Scientist: The target is the MmcQ/YjbR family DNA-binding protein from Brevibacterium.

Target sequence: MDRDAVLAFVADEFSIEPDFSWMHHPDYAVLRHADTGKWFALVMDVPAEKLGLAGDAVHEVMNIKVDPDELDALLDGGGVLPAYHMHKGSWASVLLGDAEDALDAAEVQRLIRASFALTPGW

Starting minibinder: GKTPKEVIDEIAEELWQFVRENFEEDLKEAKTVQGKLNAVKMALTIAVDGEIGFPLKDPAFQRAVDEQGLKILRERVLQ

The predicted pose of the binder on its target:
Amino acid sequence: MDRDAVLAFVADEFSIEPDFSWMHHPDYAVLRHADTGKWFALVMDVPAEKLGLAGDAVHEVMNIKVDPDELDALLDGGGVLPAYHMHKGSWASVLLGDAEDALDAAEVQRLIRASFALTPGW
Amino acid sequence: GKTPKEVIDEIAEELWQFVRENFEEDLKEAKTVQGKLNAVKMALTIAVDGEIGFPLKDPAFQRAVDEQGLKILRERVLQ
Repeated sequence: MDRDAVLAFVADEFSIEPDFSWMHHPDYAVLRHADTGKWFALVMDVPAEKLGLAGDAVHEVMNIKVDPDELDALLDGGGVLPAYHMHKGSWASVLLGDAEDALDAAEVQRLIRASFALTPGW
Repeated sequence: GKTPKEVIDEIAEELWQFVRENFEEDLKEAKTVQGKLNAVKMALTIAVDGEIGFPLKDPAFQRAVDEQGLKILRERVLQ
């Protein structure tokens, strides 16, 4: 799944459109509960070096909130990195698009649903 | 109840620790005062709105966060 597919899934599943809140980072998309405004995902373009990855690619990355008890297993499995720009004990960065270890669409969707549940609105 | 300013003032040290822990490289890479301020503002938006969940759509919260960002810049980043 790439960034566009993630945004389409969230629109279809939850009826939520992204917020683009930063003039200096127009690519940063916030996905938040409509009622409380709580974030359940942040989608970004991040240079490989900022993620500790080889090469000079810019990666599509989705930060999602994770169950702390699942975090070590997610980080071991590939396609998931320690959170970029968010608390590493509560969030993880998911590689999207054509990344070598990118998770399949079903797992990405599961993680989005899990994050949504961990950050409930009303 | 507490005002948005009072809420943000009470967590000022935690906000600074978030900036330091998650945006240290960004602060070092920024070469201008405005660039450093932009990094601090981005960090505080993520900490306050994203992680804690205080609504920055409320102008009073936005003003409180902006004031705290200027304090962090002046007192912690620029010294």

Colleague: All structures and binding effects here are predictions from computer-built interfaces, not measurements.

Scientist: The binder's Phe23, in helix 1, rests against the target's His85. What does p.Phe23Tyr do?

Colleague: Predicted affinity decreases, and we keep the starting design. The variant has no reliable pose, so it is unclear why an added hydroxyl should hurt.

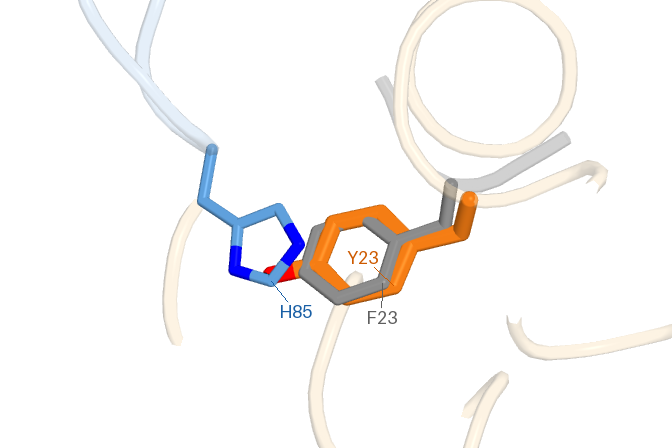
The p.Phe23Tyr edit beside target His85, with the old side chain gray, the new one orange and target residues blue. Each close-up shows one of several predicted models, with close polar atoms joined by dashes; the description keeps to bonds found in a majority of the models.

Scientist: Binder Glu29, on the same helix, forms a salt bridge with target Lys50 but sits near the like-charged target Glu49. What about p.Glu29Ile?

Colleague: It is a poorer predicted binder and is dropped. Its placement is uncertain, but losing the attraction to lysine may cost more than relieving the repulsion saves.

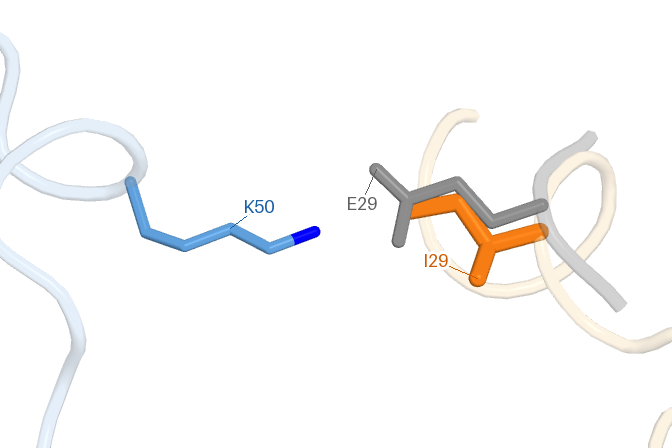
The p.Glu29Ile edit near target Lys50, laid onto the earlier design's pose.

Scientist: Suppose we combine p.Phe18Tyr and p.Asn38Asp. In helix 1, Phe18 grazes target His85 and His87; in helix 2, Asn38 lies against target His24 and hydrogen-bonds to it.

Colleague: The pair outperforms the start in silico and becomes the working design. Tyr18 hydrogen-bonds to the His85 backbone, while Asp38 hardly reaches His24. Binder Asp26 and Met42 now lean on His85, and Ile52 on target Trp122, though binder Thr45 leaves target Trp39. The tyrosine hydroxyl may anchor helix 1, but neither edit can take sole credit.

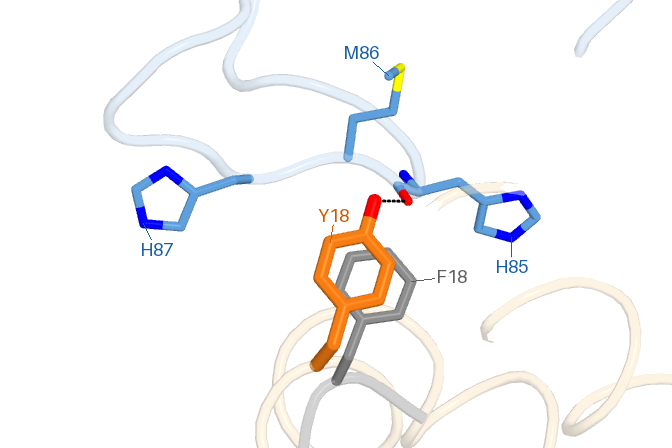
The p.Phe18Tyr edit with target His85, Met86 and His87.

Scientist: Binder Asp49, in helix 2, makes a salt bridge to target Arg32 and touches target Trp39. How does p.Asp49His fare?

Colleague: The modelled interaction gets much weaker, so Asp49 stays. No dependable pose emerges. Histidine gives up the negative charge, and its ring may be too bulky here.

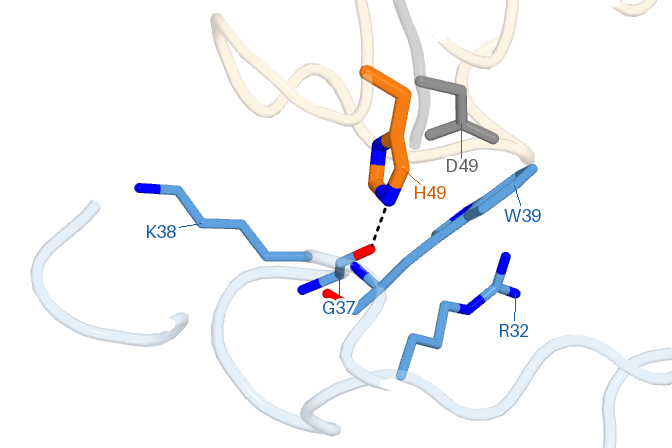
The p.Asp49His edit with target Arg32, Gly37, Lys38 and Trp39.

Scientist: Back at binder Glu29, paired with target Lys50, what happens with p.Glu29Tyr?

Colleague: It underperforms the working design in silico and is set aside. Tyr29 finds no lasting partner, and binder Ile52 loses target Trp122. As with isoleucine, an uncharged side chain probably cannot replace the salt bridge.

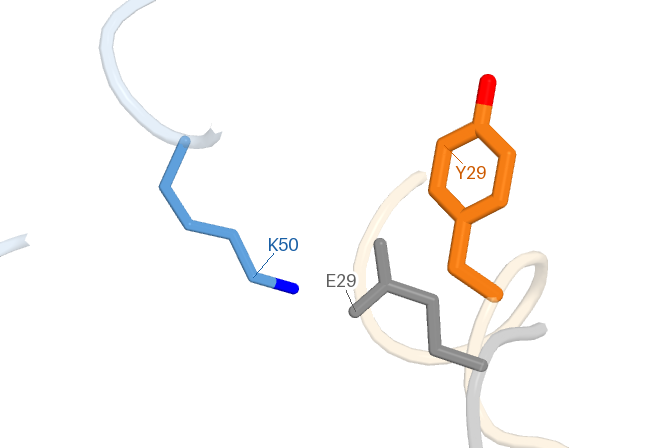
The p.Glu29Tyr edit near target Lys50.

Scientist: Gly50, in the binder's helix 2, only brushes target Trp39. And p.Gly50Phe?

Colleague: Predicted affinity decreases sharply, and the edit is discarded. The complex cannot be placed with confidence; perhaps a phenyl ring needs more room than this spot offers.

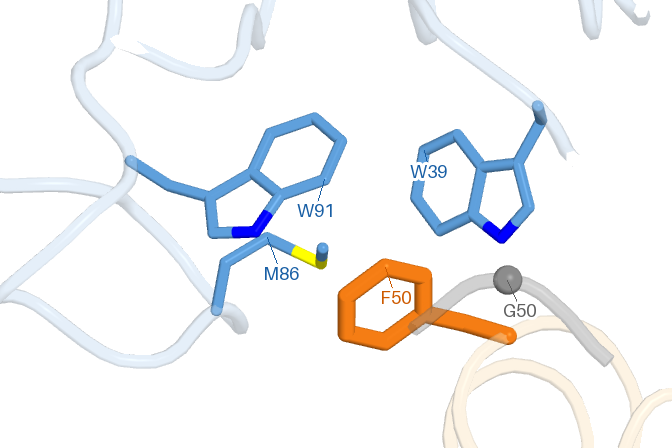
The p.Gly50Phe edit with target Trp39, Met86 and Trp91.

Scientist: Take p.Asn22Ser with p.Phe23Ser. Both helix 1 residues contact target His85, and Asn22 also meets target Met86.

Colleague: That is a far poorer predicted binder, so neither edit is kept. The pose is unresolved. Shortening both side chains plausibly strips support from the His85 loop, though their effects cannot be separated.

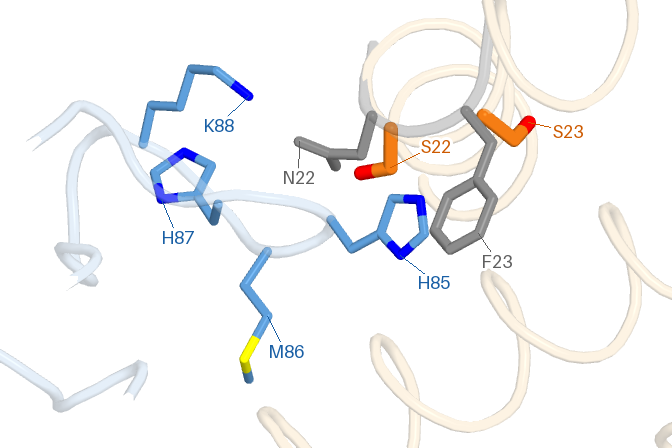
The p.Asn22Ser and p.Phe23Ser edits near target His85, Met86, His87 and Lys88, laid onto the earlier design's pose.

Scientist: What if binder Gly50, with its faint touch on target Trp39, gets p.Gly50Ser?

Colleague: The modelled interaction gets much stronger, making this the working design. Ser50 nestles against Trp39, and their backbones hydrogen-bond. Binder Asp49 adds a backbone hydrogen bond to Trp39, Glu51 forms a salt bridge with target Lys65, and Leu56 reaches target Trp22, while Ile52 releases target Trp122. Serine seems small enough to fit where phenylalanine may not, and being less flexible than glycine, it may steady the backbone.

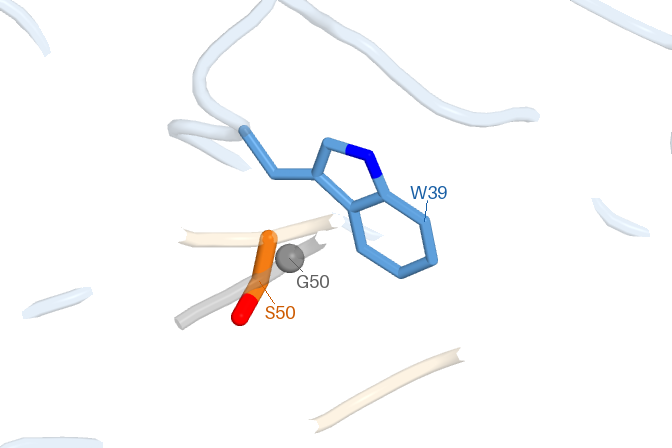
The p.Gly50Ser edit beside target Trp39.

Scientist: Binder Asp49 now has its salt bridge to target Arg32, plus packing and hydrogen bonds with target Trp39. What does p.Asp49Ser give?

Colleague: Predicted affinity increases, and the working design takes on this edit. Ser49 loses the salt bridge and the backbone bond but still touches and hydrogen-bonds to Trp39. In the following binder loop, Gly53 gains a backbone hydrogen bond to Arg32, and Leu56 settles against Trp39. So the charge is dispensable here. A small polar residue may let that loop approach, which also suggests that histidine's problem is bulk.

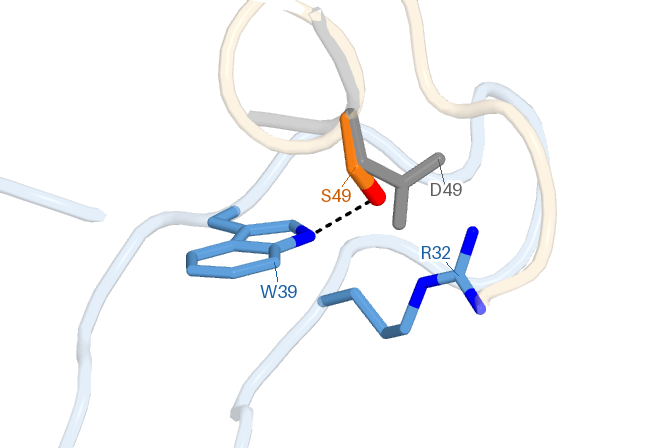
The p.Asp49Ser edit with target Arg32 and Trp39.

Scientist: Consider p.Met42Phe with p.Thr45Ile, both in helix 2. Met42 sits among target Trp22, His25, Tyr28 and His85, and Thr45 touches Trp22.

Colleague: This design underperforms by a wide margin in silico and is not retained. Both new residues keep the same partners. Binder Asn22 loses His85, and Leu56 trades target Trp39 for target Ser21. The added bulk might shift the fit, but the contacts do not single out either edit.

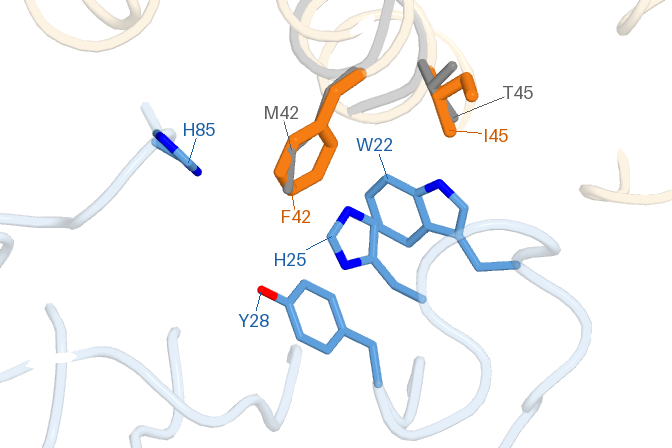
The p.Met42Phe and p.Thr45Ile edits with target Trp22, His25, Tyr28 and His85.

Scientist: In the working design, binder Glu51 in helix 2 only skims target Lys38, Lys65, Trp91, Pro120 and Gly121. Does p.Glu51Asp matter?

Colleague: Predicted affinity is essentially unchanged, and Glu51 stays. Asp51 just grazes Lys38. With such loose contacts, shortening the acid probably gives up little.

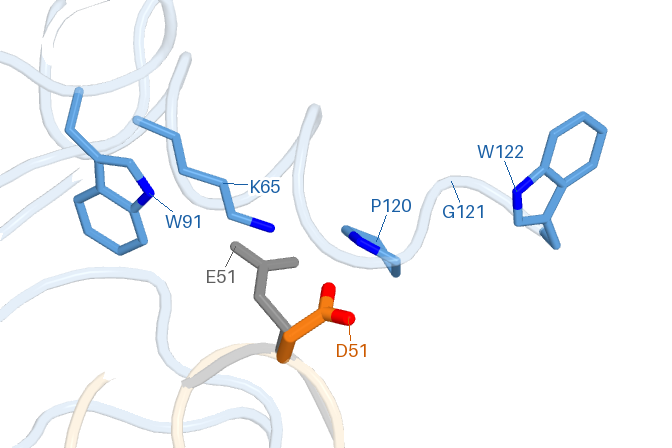
The p.Glu51Asp edit with target Lys65, Trp91, Pro120, Gly121 and Trp122.

Scientist: Binder Phe23 still rests on target His85. How does p.Phe23Tyr behave in this background?

Colleague: The modelled interaction gets weaker, so phenylalanine remains. Tyr23 keeps the packing and hydrogen-bonds to the His85 backbone, and binder Leu56 gains target Val30, but binder Asn22 loses His85. With Tyr18 already bonded to that backbone, another hydroxyl may add little, though that cannot explain the earlier result with Phe18.

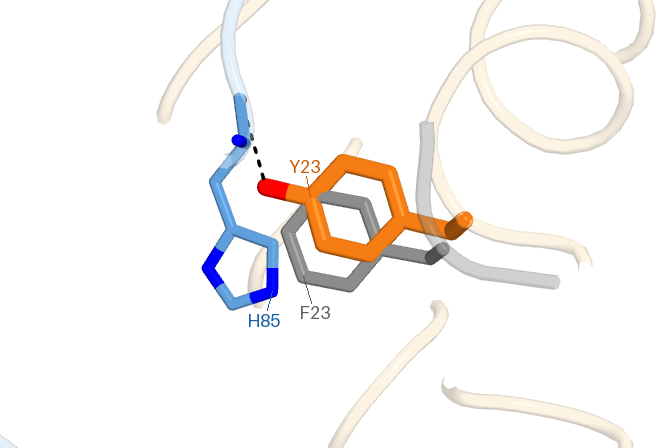
The p.Phe23Tyr edit next to target His85.

Scientist: What about p.Met42Phe with p.Leu56Met? Met42 contacts target Trp22, His25, Tyr28 and His85, while Leu56, in the binder loop, lies against target Trp22 and Trp39.

Colleague: Predicted affinity decreases steeply, and both edits are left behind. Phe42 retains its neighbors, Met56 adds target Ser21 and Val30, and binder Glu51 hydrogen-bonds to target Trp91. Those gains do not explain the decline. Phe42 is a recurring suspect, perhaps because a rigid ring adapts less well than methionine.

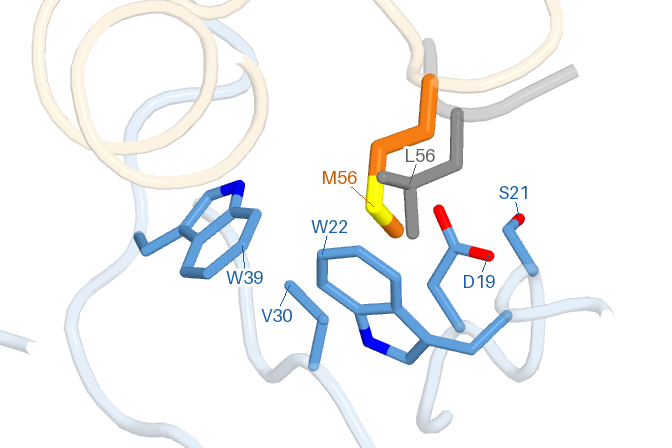
The p.Leu56Met edit with target Asp19, Ser21, Trp22, Val30 and Trp39.

Scientist: And p.Met42Phe with p.Ser49Tyr? Met42 has that same aromatic cluster, and Ser49 has its contact and hydrogen bond with target Trp39.

Colleague: It is a much poorer predicted binder, so the working design stands. There is no trustworthy pose. Tyr49 could crowd the site, as suspected for histidine, and Phe42 may contribute, although it is never tested alone.

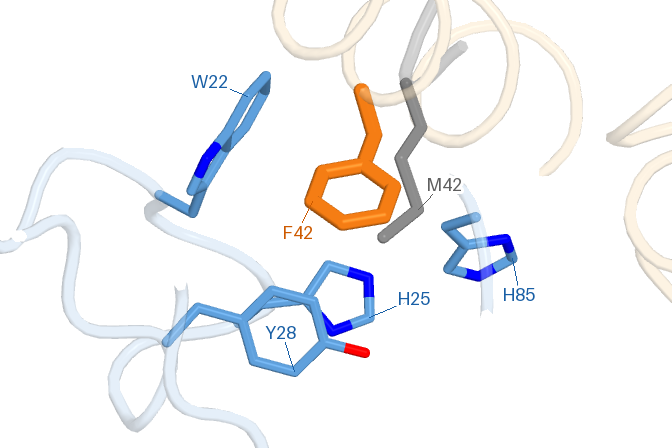
The p.Met42Phe edit with target Trp22, His25, Tyr28 and His85.

Scientist: In the binder loop, the Gly53 backbone hydrogen-bonds to target Arg32, and Lys57 touches target Ser21. What comes of p.Gly53Asp with p.Lys57Gln?

Colleague: The modelled interaction gets far weaker, and neither is adopted. No convincing arrangement appears. The loop may need glycine's small size or flexibility, but the edit at 57 could also be responsible.

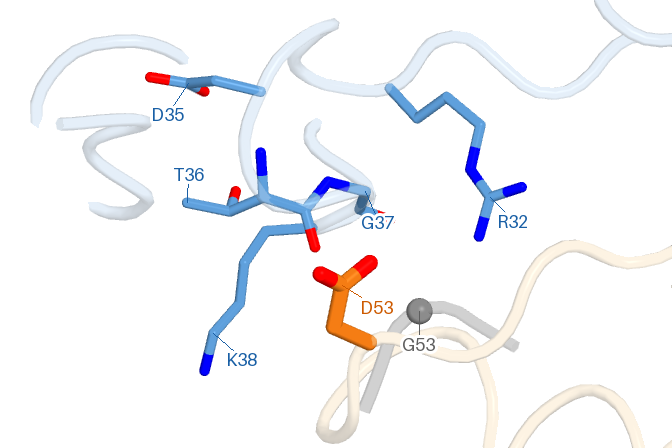
The p.Gly53Asp edit with target Arg32, Asp35, Thr36, Gly37 and Lys38.

Scientist: How about p.Gly53Arg alone, at that same backbone link to target Arg32?

Colleague: It heavily underperforms in silico, so Gly53 is kept. Arg53 hydrogen-bonds to the backbone of target Ala34 and Asp35 and lies along Asp35, Thr36 and Gly37, but its link to Arg32 is gone. Binder Ser49 now bonds to Arg32, and Leu56 leaves target Trp39 for target Ser21. A side chain here may displace the loop, whatever its charge.

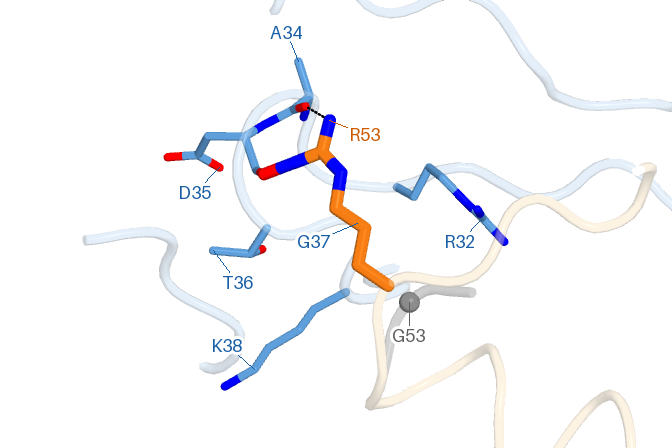
The p.Gly53Arg edit with target Arg32, Ala34, Asp35, Thr36, Gly37 and Lys38.

Scientist: What does p.Phe23Ile do, where the binder's ring meets target His85?

Colleague: Predicted affinity decreases, and Phe23 stays. Ile23 makes no stable target contact. Binder Tyr18 and Asp26 lose their hydrogen bonds to His85, and Asn22 no longer rests on it. Instead, Tyr18 contacts target His87 and Trp122, and Asn22 bonds to the target's Met86 backbone. A flat, plain ring seems to hold this patch together best.

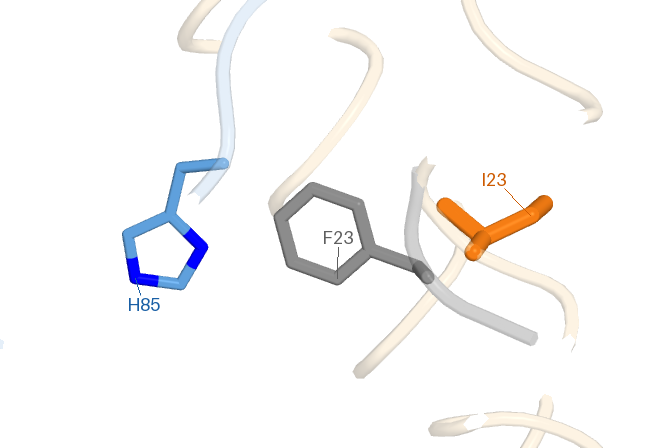
The p.Phe23Ile edit beside target His85.

Scientist: Which design comes out best overall?

Colleague: The one carrying p.Phe18Tyr, p.Asn38Asp, p.Asp49Ser and p.Gly50Ser. It is a far better predicted binder than the start, with a confidently modelled interface.

Final sequence: GKTPKEVIDEIAEELWQYVRENFEEDLKEAKTVQGKLDAVKMALTIAVSSEIGFPLKDPAFQRAVDEQGLKILRERVLQ

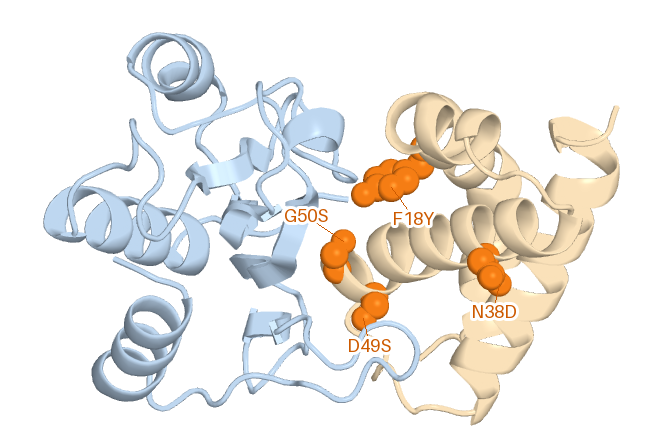
The final complex, with the target pale blue, the binder pale orange and side chains that differ from the start as orange spheres.

Scientist: So what does this target want from a binder?

Colleague: The predictions favor surrounding target His85 with helix 1: phenylalanine at binder position 23, Asn22 alongside it, and hydrogen bonds from Asp26 and Tyr18, although Tyr18 is only tested together with Asp38. They also favor an acid at 29, facing target Lys50.

On helix 2, binder Met42, Thr45 and Ile46 cover target Trp22. Met42 extends to target His25, Tyr28 and His85, and Ile46 to target Trp39 and Met86. Beside Trp39, small polar serines are preferred at 49 and 50, while either acid serves at 51. In the binder loop, glycine at 53 offers its backbone to target Arg32, Leu56 spans both tryptophans, and Lys57 meets target Ser21.

The predictions argue against rings at 49 or 50, uncharged replacements at 29, and swapping out Phe23 or Gly53. Phenylalanine at 42 also looks risky, though that evidence comes only from paired edits.